Client: The target is the transcription termination/antitermination protein NusG from Candidatus Nardonella dryophthoridicola.

Target sequence: MKKWYVIKIFSKFKNNIIKNIFNFNKNISLYKYFIDKIVFFNYNKYNYNNNCIYLNFFINNYTIKYINNIPNVLGFINKNKYNYPLYIDDKYINNILISEYNIKLISNKFLKKNDKIIIKNSEFYNFLGTIKKIDFDNFDLVVKIFLLGKKKYVKLNFYEIKKINYYENKTYC

Starting minibinder: MREAEFTVKLRSGGELNAVIPVPDDITDEEAMAQLEAEMERYAREHGVDMDDETGFLRVALAALLKVFD

A model of the two together, with the target as the first chain:
């Protein structure tokens, strides 16, 4: 039975990755129906290095191995304790896609100087910070934090921060 | 069956894309027309304001997930 799954990819190679996924259908005598649908957002304006692709397909050990071996596929998101990919329930897939759009396009569109953020992926994990400079070309920020009562400026990328928001914890990418 | 790429432009920027197997004997224009018809049907049945971008996105996703099942 086909289910929805999410893979993370390098965005630069997206078209080649999609071509390779559908070539799997052609190369297996078993069926052109292995992949049903591929859905994704293109964020051309924001140049994200990584993107999520949402696949509706039949999963087994062979299909997982094939997907993981496609060049520039980073892997499946949301795995159990045995590294087996978990599916997205059909009743939630639409809301998950809308949540990605809101986080990636709407929230990041409004990043500006003096916004308050929390640090997620650095030695300053869970520190509150204030944006002082944004570099949209290199996807870097300069953030002011307080460490031991003294202000400190740290350079972070867009993926190391998030706004304090209840909805951001549900985004797969 | 052939793989068809559908692109829906979003008013706030960016694009929603889908790659879906479609019958070999229909054109890309006919495939897009079926998508647009499903969007209109869904919006009418659920009372969705297509001028609101969140509503538009919801309708587009629902239609893309349903067409050519």
């Amino acid at each position: 039975m086909k289910k929805w799954y999410v893979i993370k990819i390098f965005s630069k190679f997206k078209n080649n990755i999609i071509k390779n996924i559908f070539n799997f259908n052609k190369n297996i005598s078993l069926y052109k129906y292995f992949i049903d649908k591929i859905v994704f957002f293109n964020y051309n304006k924001y140049n994200y290095n990584n993107n999520c692709i949402y696949l509706n397909f039949f999963i087994n050990n062979y299909t997982i191995k094939y997907i993981n071996n496609i060049p520039n596929v980073l892997g499946f998101i949301n795995k159990n304790k045995y590294n087996y990919p978990l599916y997205i329930d059909d009743k939630y897939i639409n809301n998950i896609l809308i949540s990605e759009y809101n986080i990636k396009l709407i929230s990041n569109k409004f990043l500006k100087k003096n916004d308050k953020i929390i640090i997620k992926n650095s030695e300053f994990y869970n520190f509150l910070g204030t944006i002082k400079k944004i570099d949209f070309d290199n996807f870097d920020l300069v953030v002011k934090i307080f460490l031991l009562g003294k202000k400190k400026y740290v350079k972070l990328n867009f993926y190391e921060i998030k706004k304090i928001n209840y909805y951001e914890n549900k985004t797969y990418c | 069956m052939r793989e068809a790429e559908f692109t829906v432009k979003l008013r706030s920027g960016g694009e929603l894309n889908a790659v879906i197997p479609v019958p070999d004997d229909i054109t890309d224009e006919e495939a897009m027309a079926q998508l647009e018809a499903e969007m209109e049907r869904y919006a009418r049945e659920h009372g969705v304001d297509m001028d609101d971008e969140t509503g538009f996105l919801r309708v587009a996703l629902a239609a893309l997930l349903k067409v050519f099942d």

Consultant: Every structure and binding outcome here is a computed prediction, with no experimental measurement behind it.

Client: The first round mutates binder lysine 66 to glutamine. What happens?

Consultant: It is a predicted gain, and this design becomes the reference. Lys66, in the second helix, only grazes target Lys37, and Gln66 makes no consistent target contact. The benefit may come from removing a positive charge near another.

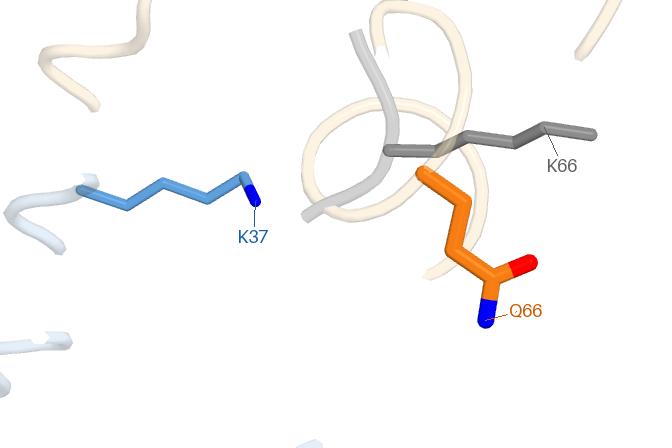
Lysine 66 to glutamine near target Lys37, with the old side chain gray, the new one orange and target residues blue. The close-ups each come from a single predicted structure, whose polar contacts are dashed; the discussion ignores those that don't recur across predictions.

Client: With Gln66 kept, what about asparagine 17 to alanine, in the binder's second strand?

Consultant: That ranks worse. Both residues form a backbone hydrogen bond with target Phe40 and rest against it, while binder Ser12 loses its contact with target Leu105. Alanine perhaps offers the aromatic ring too little surface.

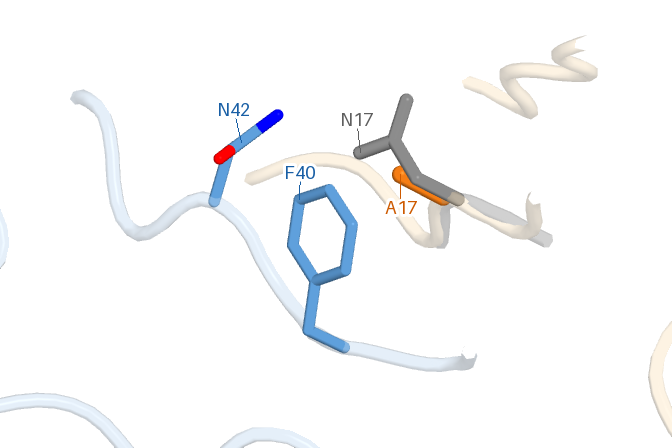
Asparagine 17 to alanine, with target Phe40 and Asn42.

Client: And isoleucine 20 to tyrosine, along the same strand?

Consultant: The calculation strongly disfavors it. Tyrosine lies against target Lys37 as isoleucine does, but the binder shifts. Its Asp69 is no longer near the similarly charged target Asp36, yet any relief is insufficient. The larger ring may fit poorly in the original arrangement.

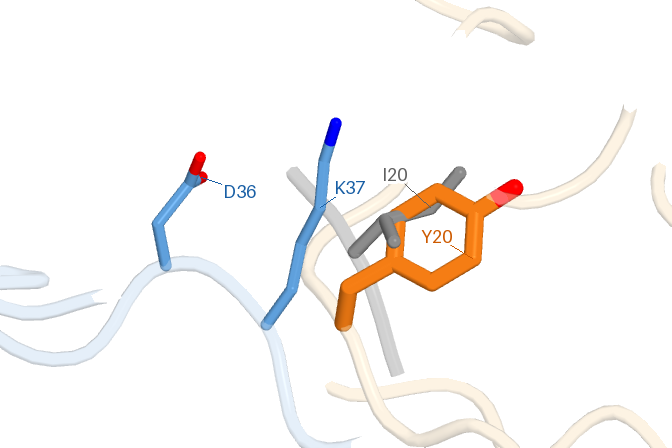
Isoleucine 20 to tyrosine, beside target Asp36 and Lys37.

Client: How does leucine 16 to tyrosine fare?

Consultant: It is a large predicted loss. Leu16, also in the second strand, sits against target Phe41, whereas the variant cannot be placed on the target with confidence. A bulky ring with a polar tip may be hard to accommodate here.

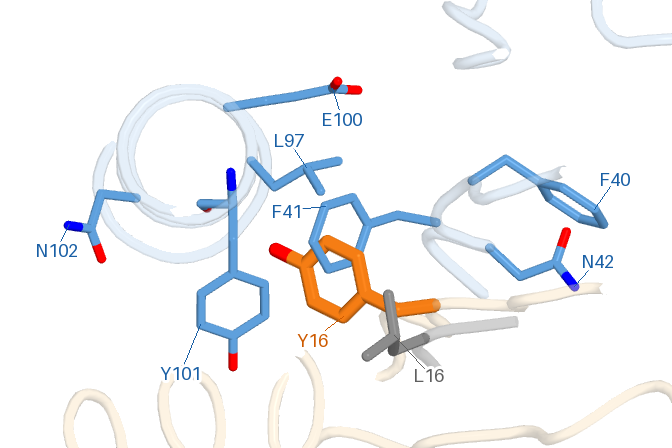
Leucine 16 to tyrosine, overlaid on the reference pose, with target residues including Phe41, Leu97 and Tyr101.

Client: What about arginine 58 to valine, in the second helix?

Consultant: This is expected to reduce affinity. Both side chains touch target Ile98, and binder Asp69 is no longer close to target Asp36, so the contacts do not explain the loss. Valine's lower preference for helices is one possibility.

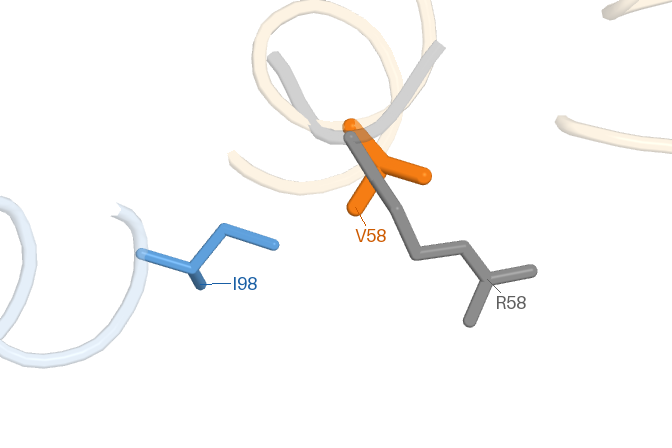
Arginine 58 to valine, next to target Ile98.

Client: Next is leucine 10 to valine, in the first strand.

Consultant: It ranks far worse. Leu10 spans target Phe41 and Tyr101, but Val10 reaches only Tyr101. Valine is still hydrophobic but one carbon smaller, which suggests that reach matters for covering both rings.

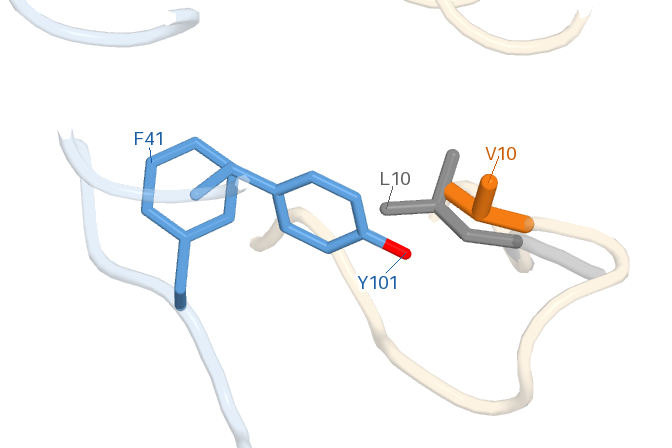
Leucine 10 to valine, with target Phe41 and Tyr101.

Client: What does leucine 57 to histidine do?

Consultant: The variant is expected to be a much weaker binder. From the second helix, Leu57 nestles against target Phe41, Ile98 and Tyr101, while histidine only brushes Tyr101. The binder shifts, and its Ser12 leaves target Leu105. A polar ring seems ill suited to this hydrophobic patch.

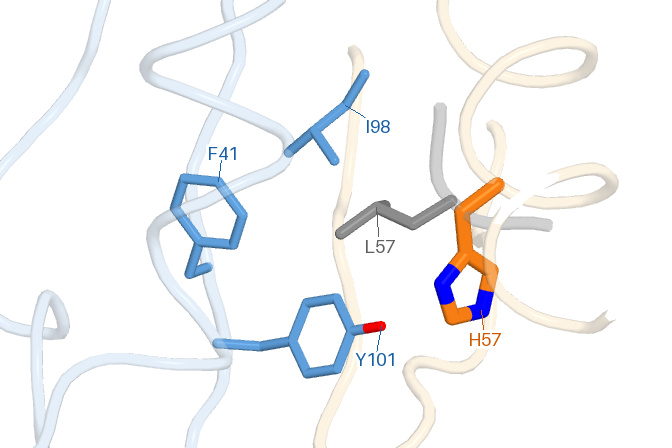
Leucine 57 to histidine, among target Phe41, Ile98 and Tyr101.

Client: Back on the second strand, what about asparagine 17 to threonine?

Consultant: The ranking is essentially unchanged, so the reference keeps Asn17. Threonine preserves both the backbone hydrogen bond and the packing with target Phe40. Taken with the alanine result, this suggests that a little side-chain bulk matters more than asparagine's amide.

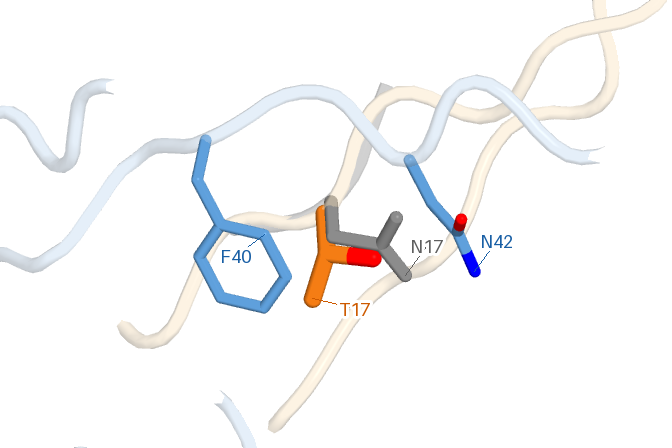
Asparagine 17 to threonine, with target Phe40 and Asn42.

Client: And glutamate 3 to glutamine, in the first strand?

Consultant: That is expected to enhance affinity, and Gln3 joins Gln66 in the reference. Old and new residues both lie against target Phe22, so no added contact explains it. A neutral side chain of similar length may be more comfortable beside that ring, with the target's acidic Asp36 in the vicinity.

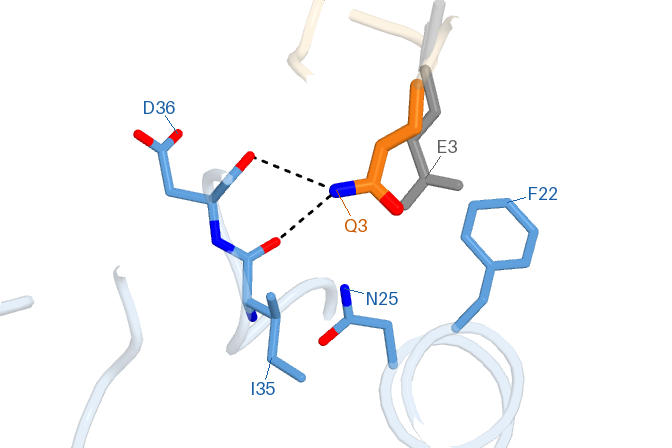
Glutamate 3 to glutamine, with target Phe22, Asn25, Ile35 and Asp36.

Client: How does the round with leucine 65 to histidine go?

Consultant: The mutation is disfavored by the calculation. This second-helix position keeps its contact with target Trp4 and adds a hydrogen bond to target Asn94. Binder Arg58 also gains a hydrogen bond to target Asn95, and binder Leu61 meets Asn94. These additions may not repay the cost of replacing a hydrophobic side chain beside tryptophan.

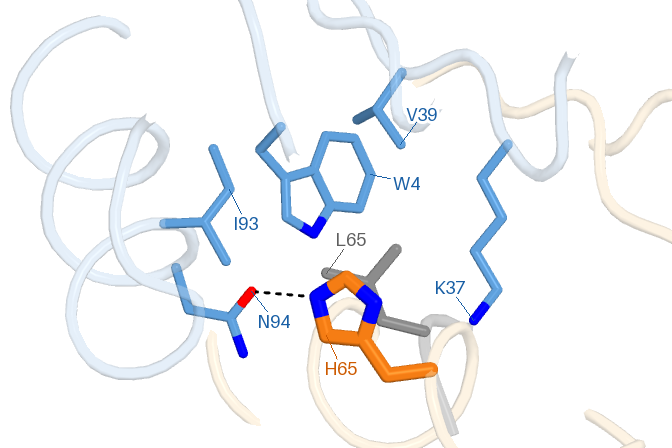
Leucine 65 to histidine, with target residues including Trp4 and Asn94.

Client: What about glutamine 3 to threonine?

Consultant: A large loss is predicted. Threonine still touches target Phe22, but binder Leu10, further along the strand, loses target Phe41. The shorter, branched side chain may alter how the strand sits. Being neutral is apparently not enough at this position.

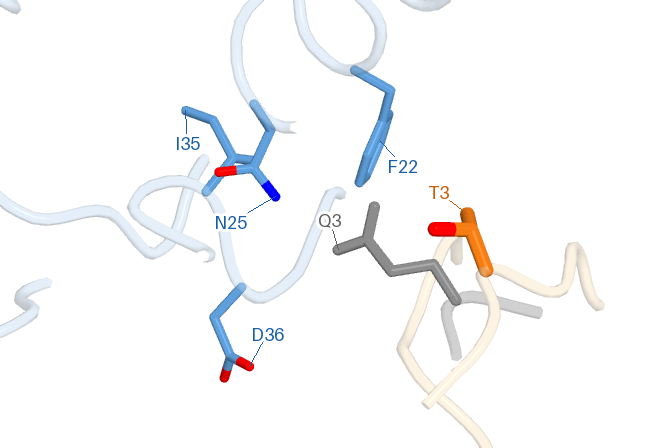
Glutamine 3 to threonine, with target Phe22, Asn25, Ile35 and Asp36.

Client: And leucine 16 to alanine?

Consultant: It ranks far below the reference. Alanine still meets target Phe41, but the binder shifts, and its Leu10 and Leu57 both lose that ring. New contacts from binder Pro21 and Leu65 to target Lys37 do not compensate. Leu16 seems to support a whole cluster of leucines around Phe41.

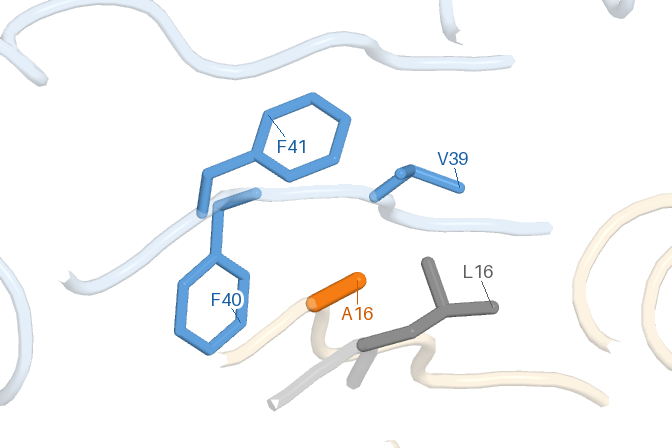
Leucine 16 to alanine, beside target Val39, Phe40 and Phe41.

Client: What happens with leucine 16 to arginine?

Consultant: This is expected to reduce affinity sharply. Where leucine rests on target Phe41, the arginine variant yields no reliable bound arrangement. Putting a long, charged side chain into a hydrophobic cluster is the likely problem.

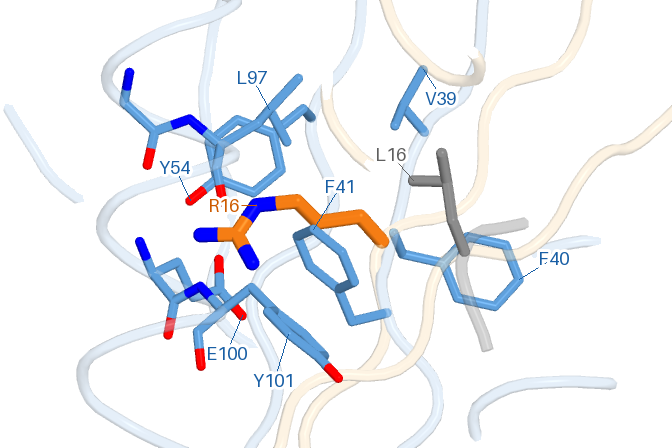
Leucine 16 to arginine, overlaid on the reference pose, with target residues including Phe41, Leu97, Glu100 and Tyr101.

Client: How about leucine 61 to proline, in the second helix?

Consultant: The calculation disfavors it heavily. Leu61 covers target Leu97 and Ile98, and with proline the binder's placement becomes uncertain. Proline lacks the backbone amide hydrogen that helical bonding needs, so it probably distorts the helix as well as removing leucine's packing.

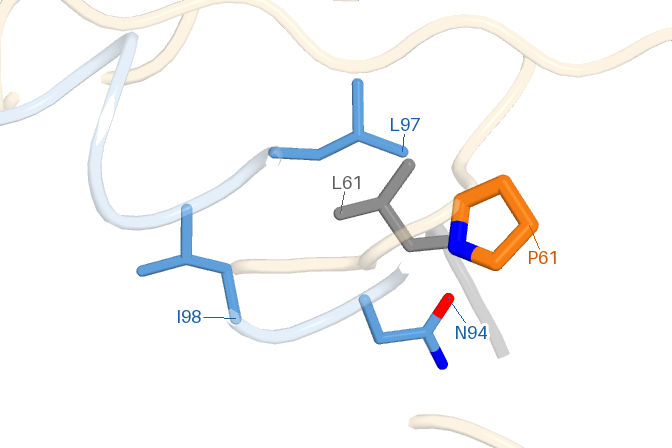
Leucine 61 to proline, overlaid on the reference pose, with target Asn94, Leu97 and Ile98.

Client: What does valine 19 to serine do in the second strand?

Consultant: It is expected to make a far weaker binder. Val19 packs against target Ile38 and pairs with its backbone. The variant docks differently, with Ser19 hydrogen bonding through its backbone to target Leu105 and Ser107. Valine, being hydrophobic and well suited to strands, probably helps hold the original pairing.

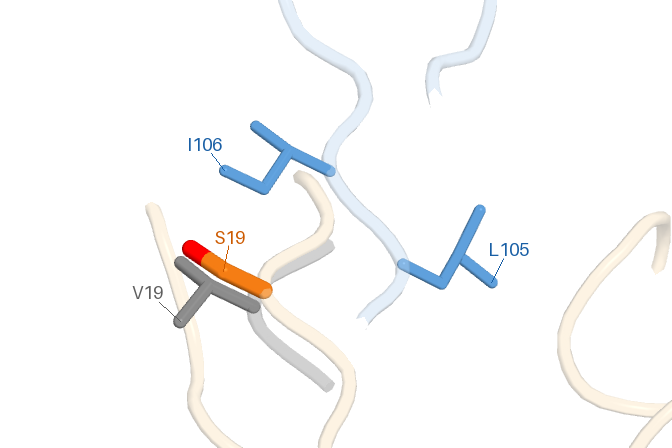
Valine 19 to serine, with the old binder overlaid on the new pose near target Leu105 and Ile106.

Client: And leucine 16 to tyrosine, now that the reference carries Gln3?

Consultant: Again it is a large predicted loss. This time there is a shifted pose, in which Tyr16 touches target Phe41, Leu97 and Tyr101 and hydrogen bonds to the backbone of the latter two. Binder Leu57, however, loses Phe41. Tyrosine appears to win its contacts at the expense of the surrounding fit.

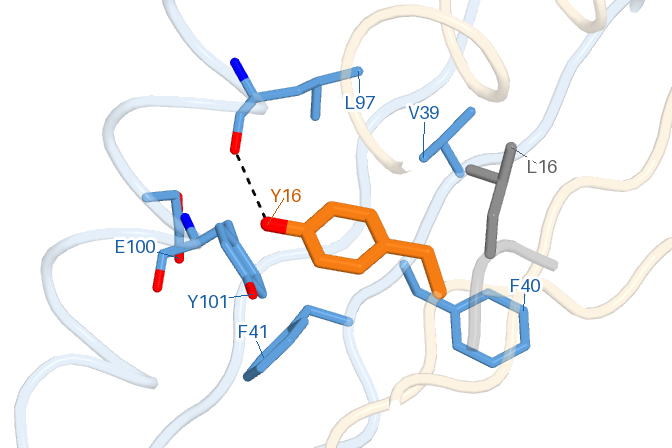
Leucine 16 to tyrosine, with target residues including Phe41, Leu97 and Tyr101.

Client: What about alanine 62 to arginine, in the second helix?

Consultant: It ranks about level with the reference, so Ala62 stays. Either residue only skims target Asn94, suggesting a peripheral position. Binder Pro21 gains contact with target Lys37, and binder Arg58 hydrogen bonds to target Asn95, without a clear predicted benefit.

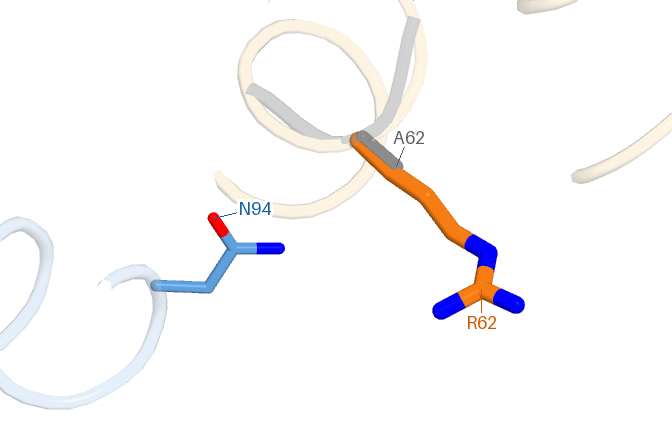
Alanine 62 to arginine, near target Asn94.

Client: Which design is best overall?

Consultant: The one combining lysine 66 to glutamine with glutamate 3 to glutamine, which ranks far better than the start and has a confidently predicted interface.

Final sequence: MRQAEFTVKLRSGGELNAVIPVPDDITDEEAMAQLEAEMERYAREHGVDMDDETGFLRVALAALLQVFD

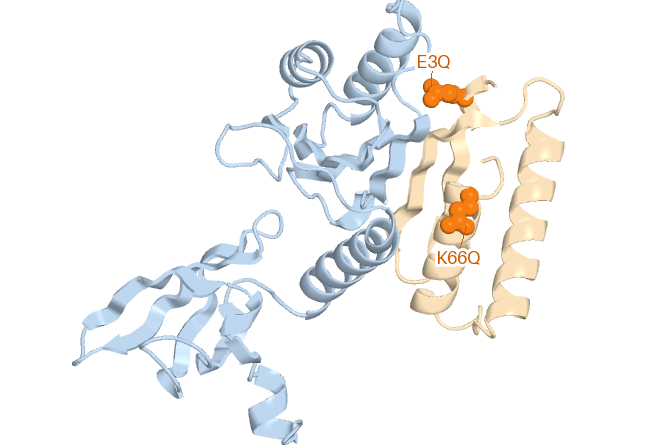
The whole final complex, with the target pale blue, the binder pale orange and the mutated side chains, Gln3 and Gln66, as orange spheres.

Client: So what does this target want from a binder?

Consultant: The predictions favor a paired strand beside a closely fitted hydrophobic patch. Binder Glu15, Asn17 and Val19 make backbone hydrogen bonds to target Asn42, Phe40 and Ile38, respectively. Valine is preferred to serine at 19, asparagine or threonine to alanine at 17, and isoleucine to tyrosine at 20.

Binder Leu10, Leu16 and Leu57 surround target Phe41, with Leu10 and Leu57 also reaching target Tyr101. Binder Leu61 covers target Leu97 and Ile98, and binder Leu65 meets target Trp4. Leucine ranks above every replacement tried at these positions. At the margins, the calculation favors neutral glutamine at binder position 3, beside target Phe22, and at 66, in place of a lysine near target Lys37.

The predictions argue against shrinking the leucines around Phe41, putting polar rings or charge into the patch, and placing proline in the helix. They also give no reason to trade that hydrophobic fit for extra hydrogen bonds.